Client: The site on this Ig-like domain of Drosophila Borderless mixes aromatic and small polar side chains on its strands with charged ones in its loops. How does a minibinder cover the greasy parts while satisfying the polar groups between them?

The target is: PSVRNNGTAYHLAVQGGSLIRIPPVNQTIREGQTAFFHCVMKHPENSQASWYKDGVLLQEVQDLVRRFYMGPDGSLSIDPTMMSDLGEYECKVRNSDGELQTAKAFLN

The starting binder is: QVEEGLLDMSEMSDYEFRNFMMGMNKFAHSLRRRYRRSGSRRRSRAMVRSLRRDLRQFLQQEAPGLSPEVSERFIDSAMDFILRD

Predicted structure:
């Protein structure tokens, strides 16, 4: 993108690469209630979402494996919440072209 | 407002879709709690059909605009969770 059409628009071109339309937001919730995180994909027909807690794939977090549900839209819910669930949750979206975008939020 | 992609699976506003997904997630959790309270017989084909019927009825009431294909995707996803050991 060093051609004259693209030379001054480097930062503008970055705005078009997002794979996540509605990212998760921080949640503050009492123990025993349901935590809910959005991760709405721009192109769900060609994309897949994965969720991580503190860098660990959610399916591998033993304390959570029976209490989380991940919807086809990319959403994540945990019910009931426990104190051990506090931490950083990250949604990673990968499309069929191999592009990857991440977004994160905290459960407090 | 309506977002392209997943929101094209329904004609809901962004606010309506977020509320729908929260409700859908809570319903899936409630069905899993009922399923897990049952004995080992809850894995019968009759039980599976009953759970799928409940999910289909929920979708018809809360998101009647979803195509059958999209509805089945939500049902399949919820069933995988509900039956998870």
């Amino acid at each position: 993108p060093s051609v004259r059409n693209n030379g001054t628009a480097y930062h503008l071109a970055v705005q078009g690469g997002s794979l996540i339309r509605i990212p998760p937001v921080n949640q503050t919730i009492r123990e025993g209630q349901t935590a809910f995180f959005h991760c709405v994909m721009k192109h769900p027909e060609n994309s897949q979402a994965s969720w991580y807690k503190d860098g660990v794939l959610l399916q591998e977090v033993q304390d959570l494996v029976r209490r989380f549900y991940m919807g086809p839209d990319g959403s994540l819910s945990i019910d009931p919440t426990m104190m051990s669930d506090l931490g950083e949750y990250e949604c990673k979206v990968r499309n069929s072209d191999g592009e990857l975008q991440t977004a994160k939020a905290f459960l407090n | 407002q309506v977002e392209e992609g997943l929101l094209d699976m329904s004609e809901m506003s962004d606010y309506e879709f977020r509320n729908f997904m929260m409700g859908m997630n809570k319903f899936a959790h409630s069905l899993r709690r009922r399923y897990r309270r049952s004995g080992s017989r809850r894995r019968s084909r009759a039980m599976v059909r009953s759970l799928r019927r409940d999910l289909r009825q929920f979708l018809q009431q809360e998101a009647p605009g979803l195509s059958p294909e999209v509805s089945e995707r939500f049902i399949d996803s919820a069933m995988d969770f509900i039956l998870r050991d």

Consultant: It starts by laying its first and third helices against that surface. Every structure and binding outcome discussed here is computed, and none is measured. Each variant is compared with the parent, meaning the best design so far.

Client: Binder Met22 grazes target Phe36, and binder Ala28 rests on target Tyr69. In which direction does M22I+A28E push binding?

Consultant: Sharply downward, by prediction. No reliable bound arrangement emerges, so there are no new contacts to read. A charged glutamate may fit badly where a methyl group meets the ring, but the two replacements are not separated.

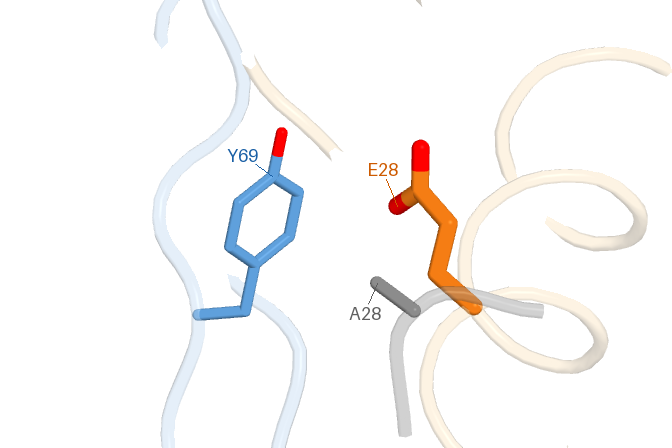
A28E is shown beside target Tyr69, with the old side chain gray, the new one orange and target residues blue. In every panel, a dashed line is a polar contact in that particular model; the text follows the consensus of the predictions, so the two can differ.

Client: Binder Phe74 lies against target Pro72, and the backbone of binder Asp85 hydrogen-bonds to target Arg66. Suppose F74A+D85Y were introduced. What would happen?

Consultant: Binding would probably weaken. Ala74 has no stable contact and Tyr85 only brushes Arg66. The binder shifts, and its Ser77 loses hydrogen bonds to target Tyr69 and Met70. Removing the ring from Pro72 may contribute, though either replacement could be responsible.

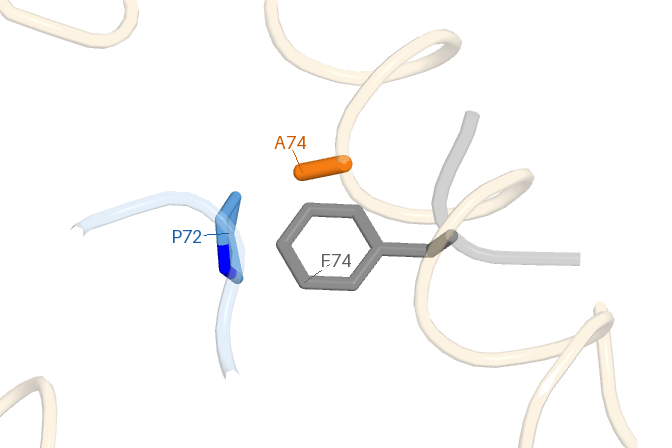
F74A is shown with target Pro72.

Client: Binder Ser77 sits against target Tyr69 and Pro72, hydrogen-bonding to Tyr69 and the Met70 backbone. Does S77G give better affinity than the parent has?

Consultant: No, poorer predicted affinity. Glycine scarcely reaches Tyr69, and the backbone bond from binder Ala78 to that tyrosine goes too. The serine seems to supply a well-placed hydroxyl, and glycine may also loosen the helix.

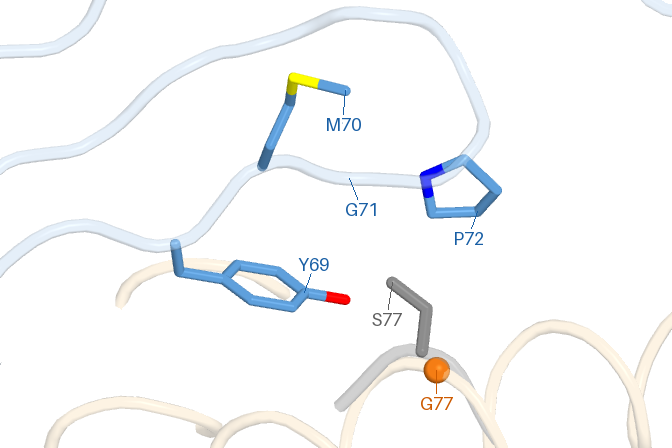
S77G is shown with target Tyr69, Met70, Gly71 and Pro72.

Client: Leu6, in the binder's opening loop, leans on target Pro44. Is the L6F variant worth pursuing?

Consultant: Not for binding, which is predicted to be unchanged. Phe6 finds no lasting partner, so the leucine's contact appears to be worth little.

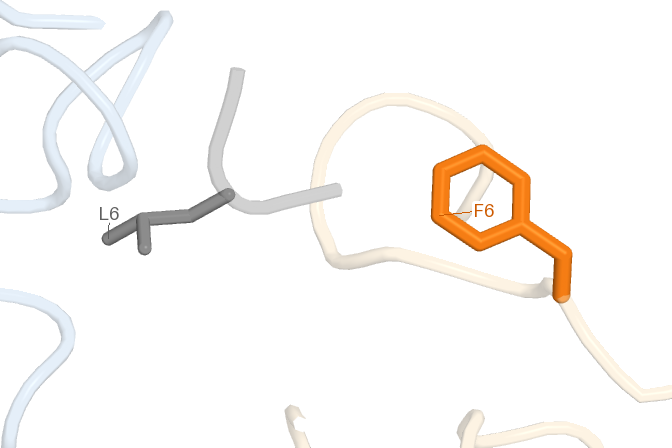
L6F is shown with the old binder overlaid on the new pose and no target residue near enough to draw.

Client: Binder His29 touches target Tyr69, Ser77, Ile78 and Asp79, hydrogen-bonding to the serine. Binder Phe81 lies on target Phe68 and Tyr69. Which way does H29F+F81S push binding?

Consultant: Steeply downward in the model, which finds no dependable way to dock it. One replacement removes a hydrogen-bonding ring and the other removes aromatic packing. Either or both could explain the drop.

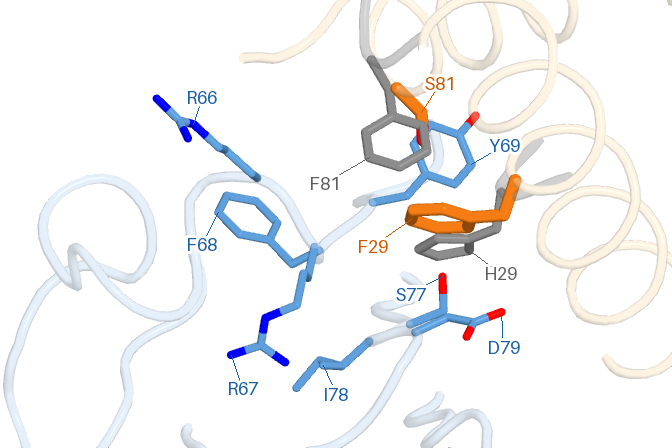
H29F+F81S is overlaid on the earlier design's pose, with target Arg66 through Tyr69 and Ser77 through Asp79.

Client: Binder Glu3 has no consistent contact with the target. What would happen to binding with E3M?

Consultant: Probably little change at all. Met3 reaches target Pro44, while binder Ser77 loses its bond to the target's Met70 backbone. A greasy contact from a presumably mobile loop may buy little.

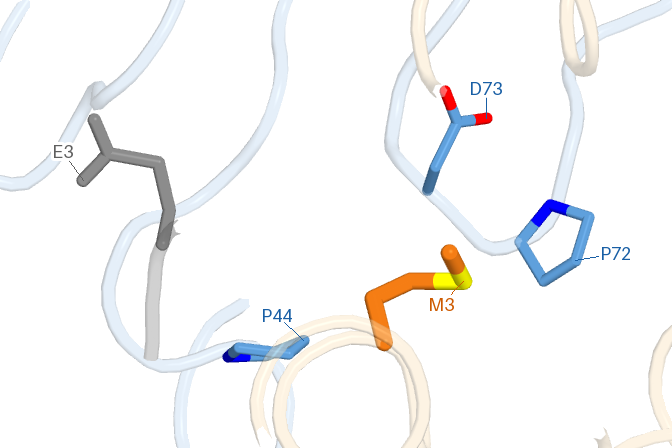
E3M is shown with target Pro44, Pro72 and Asp73, with the old binder overlaid on the new pose.

Client: Neither Met9 in the binder's loop nor Met24 in its first helix holds a steady contact. Does M9Y+M24Y beat the parent's affinity?

Consultant: Yes, the predicted affinity is better, and this becomes the parent. Tyr9 lies against target Arg21 and hydrogen-bonds to it, while Tyr24 skims target Tyr69. Binder Leu7 also picks up target Pro44. Tyrosine suits arginine by offering both a flat ring and a hydroxyl, but the gain belongs to the pair.

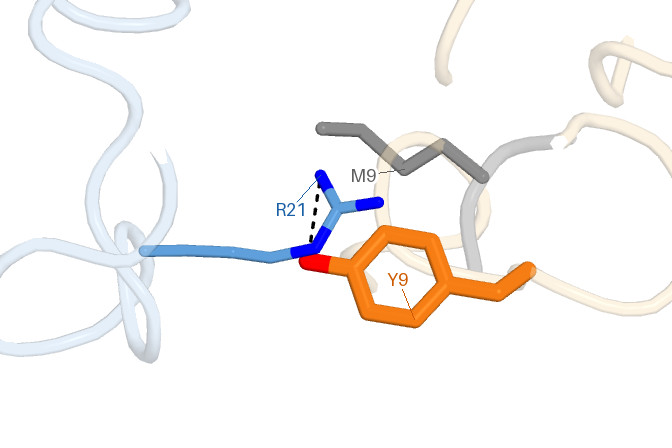
M9Y is shown with target Arg21, with the old binder overlaid on the new pose.

Client: In this parent, binder Met22 rests on target Phe36. Is M22Y worth pursuing?

Consultant: Not for binding; the prediction is level. Tyr22 rests on the same ring, which suggests that methionine already provides what this contact can offer.

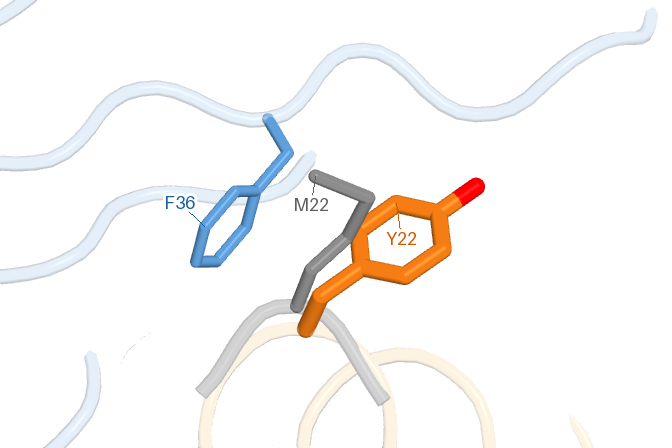
M22Y is shown with target Phe36.

Client: Binder Asn25 fits against target Phe36, Tyr69 and Ser77, hydrogen-bonding to target Ser75 and Ser77. In which direction does N25H push binding?

Consultant: Upward, according to the prediction, so it joins both tyrosines in the parent. His25 keeps the hydrogen bonds and extends the packing to target Ser75 and Leu76. Its ring probably fills the space between the aromatics better while remaining polar enough for the serines.

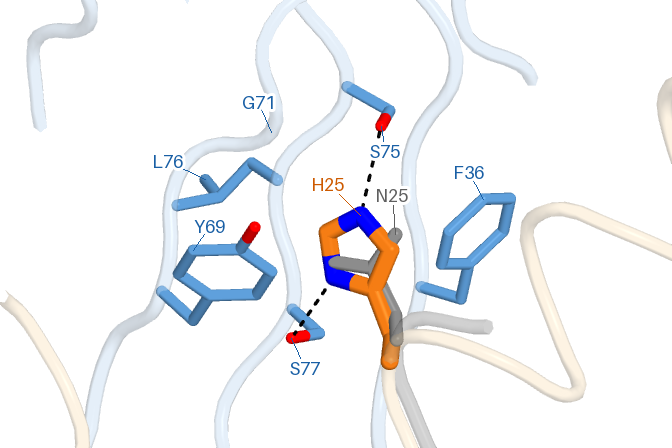
N25H is shown with target Phe36, Tyr69, Gly71, Ser75, Leu76 and Ser77.

Client: Binder Leu6 touches target Pro44, and binder Met22 touches target Phe36. Suppose L6P+M22L were introduced?

Consultant: Expect little change in binding. Pro6 loses the contact, Leu22 keeps Phe36, and binder Tyr24 gains a hydrogen bond to target Tyr69. Position 22 seems to accept several hydrophobic shapes.

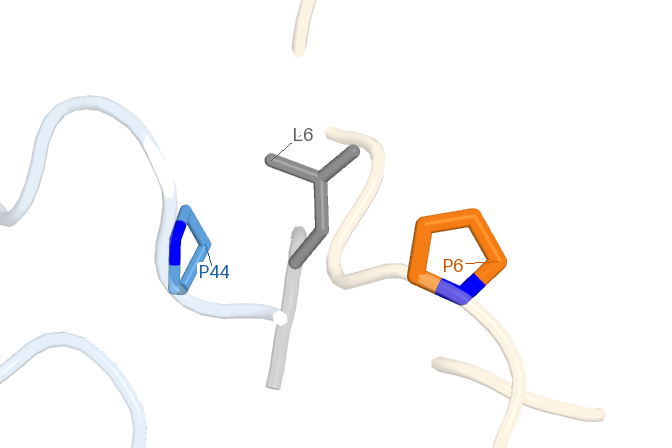
L6P is shown with target Pro44.

Client: Binder His29 now hydrogen-bonds to target Ser77 and touches Asp79. Binder Arg84 bonds to the backbone of target Val65 and Phe68. Does H29W+R84Q give better affinity?

Consultant: No, about equal in the model. Trp29 keeps the serine bond and spreads over target Arg67, Phe68 and Tyr69, but Gln84 lets go. Binder Ala28 and Phe81 also lose some packing. Gains and losses may cancel.

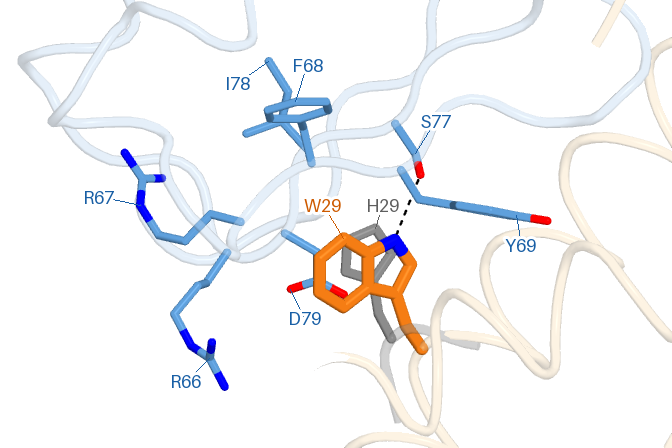
H29W is shown with target Arg66 through Tyr69 and Ser77 through Asp79.

Client: The parent retains His29 against target Ser77 and Asp79, and its Ala78 backbone bonds to target Tyr69. Is H29R+A78E worth pursuing?

Consultant: No, it is predicted to bind far worse. Arg29 hydrogen-bonds to target Ser77 and the backbone of Arg67 and Asp79, and Glu78 bonds to Tyr69. However, binder Arg32 loses target Arg66, binder Arg33 loses its salt bridge to Asp79, and binder Ser77 loses its Tyr69 bond. The longer, charged side chains may disrupt established pairings and be costly to bury.

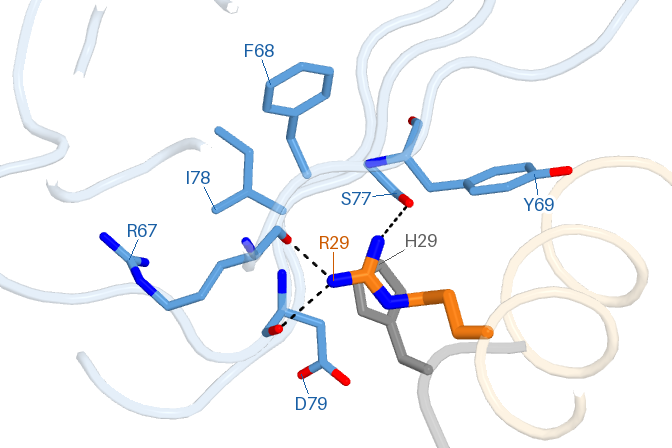
H29R is shown with target Arg67 through Tyr69 and Ser77 through Asp79.

Client: Binder Glu4 brushes target Glu45, and binder Asp14 forms a salt bridge with target Arg21. Where does E4N+D14H push binding?

Consultant: Nowhere; the predicted binding stays put. Asn4 still brushes Glu45, and His14 gives up the bridge to lie on target Ile22. The bridge may be worth little, or the new packing may compensate.

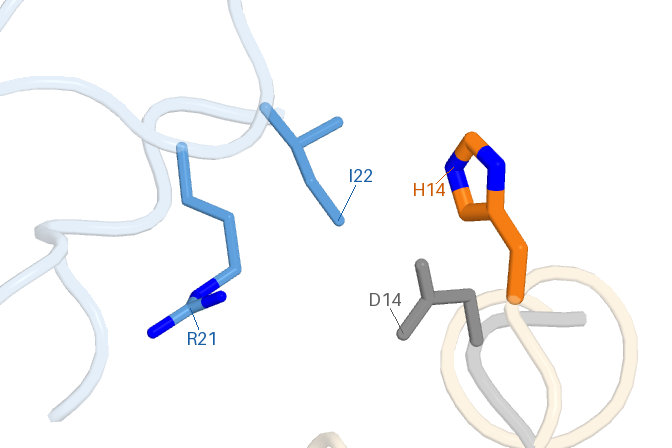
D14H is shown with target Arg21 and Ile22.

Client: Binder Leu6 meets target Pro44, and binder Ala78 has its backbone bond to target Tyr69. What would L6F+A78M do?

Consultant: It would probably weaken binding. Phe6 only grazes target Lys42 and Pro44, and Met78 loses the bond, barely reaching Tyr69. L6F alone is neutral in an earlier parent, so suspicion falls on methionine, whose bulk may prevent the helix from approaching closely.

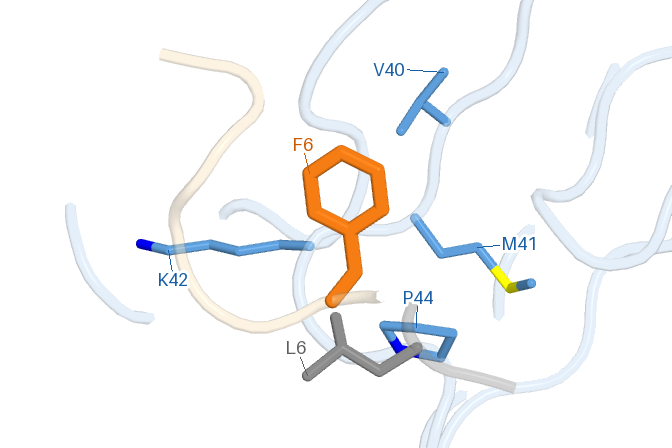
L6F is shown with target Val40, Met41, Lys42 and Pro44.

Client: Binder Glu4 and Tyr24 lightly touch target Glu45 and Tyr69, respectively. Does E4D+Y24P improve on the parent's affinity?

Consultant: No, the predicted affinity is much poorer. Neither new residue holds a contact, binder His25 loses its bond to target Ser75, and binder Ala78 loses its bond to Tyr69. Proline cannot donate a helical backbone hydrogen bond, so distortion beside His25 is plausible, though Y24P is not tested alone.

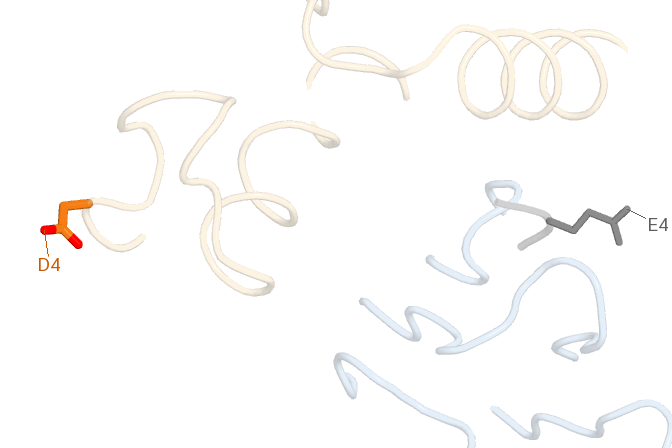
E4D is shown with the old binder overlaid on the new pose and no target residue within drawing range.

Client: Binder Arg18 lies on target Ile22 and His38, and binder Arg33 pairs with target Asp79. Is R18Q+R33I worth pursuing?

Consultant: Not for binding, which is expected to stay about the same. Gln18 keeps the packing and adds a hydrogen bond to His38, while Ile33 makes no steady contact. The Asp79 salt bridge seems dispensable, at least in this combination.

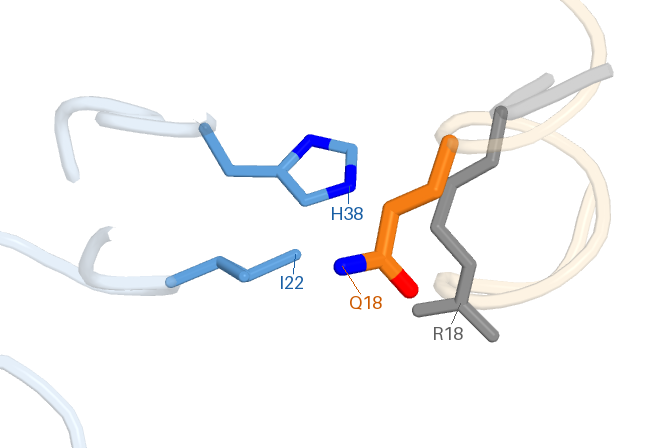
R18Q is shown with target Ile22 and His38.

Client: Binder Leu6 still touches target Pro44, and binder Asp14 still pairs with target Arg21. Which way does L6H+D14S push binding?

Consultant: Neither way, by prediction. His6 has no lasting contact and Ser14 just skims target Ile22. With so little to compensate, both original contacts look minor.

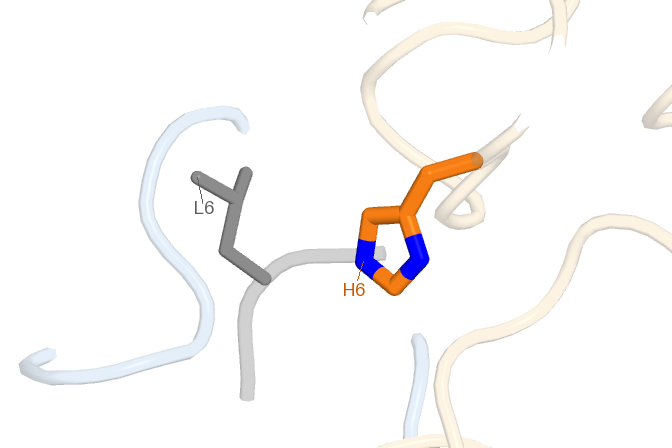
L6H is shown with the old binder overlaid on the new pose and no target residue close enough to include.

Client: Binder Glu4 grazes target Glu45, and binder Met21 rests on target Asp73. Suppose E4P+M21S were introduced?

Consultant: Binding would probably change little. Pro4 has no steady partner, and Ser21 only brushes target His38, Asp73 and Ser75. Binder His25 loses its Ser75 bond, while binder Tyr9 gains target Asp73 and the backbone of binder Met12 bonds to target Arg21. These shifts may offset one another.

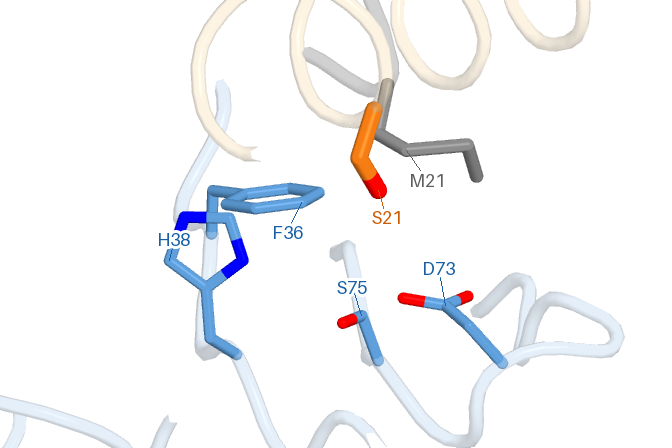
M21S is shown with target Phe36, His38, Asp73 and Ser75.

Client: Which design comes out best overall?

Consultant: The one carrying M9Y+M24Y+N25H, which has a confidently modelled interface and better predicted binding than the start.

Its sequence is: QVEEGLLDYSEMSDYEFRNFMMGYHKFAHSLRRRYRRSGSRRRSRAMVRSLRRDLRQFLQQEAPGLSPEVSERFIDSAMDFILRD

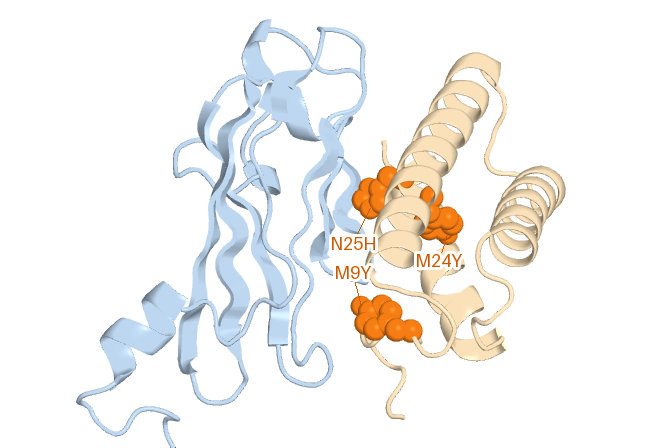
The final complex is shown with the target pale blue, the binder pale orange and side chains that differ from the start as orange spheres.

Client: So what does this target want from a binder?

Consultant: The predictions favor a close fit around target Tyr69 and the neighboring Ser75 and Ser77. The clearest evidence is for histidine at binder position 25, combining ring packing with hydrogen bonds, and for serine over glycine at binder position 77. The tyrosines at 9 and 24 help as a pair, with Tyr9 lying on target Arg21.

On evidence from paired replacements, the predictions also favor small residues at binder positions 28 and 78, aromatics at 74 and 81, and a hydrogen-bonding ring at 29. Position 22 accepts methionine, leucine or tyrosine, while position 6 and the salt bridges from 14 and 33 appear forgiving. They disfavor proline within the first helix and new charge or bulk where the helices press against target Tyr69, even when the replacement makes hydrogen bonds of its own.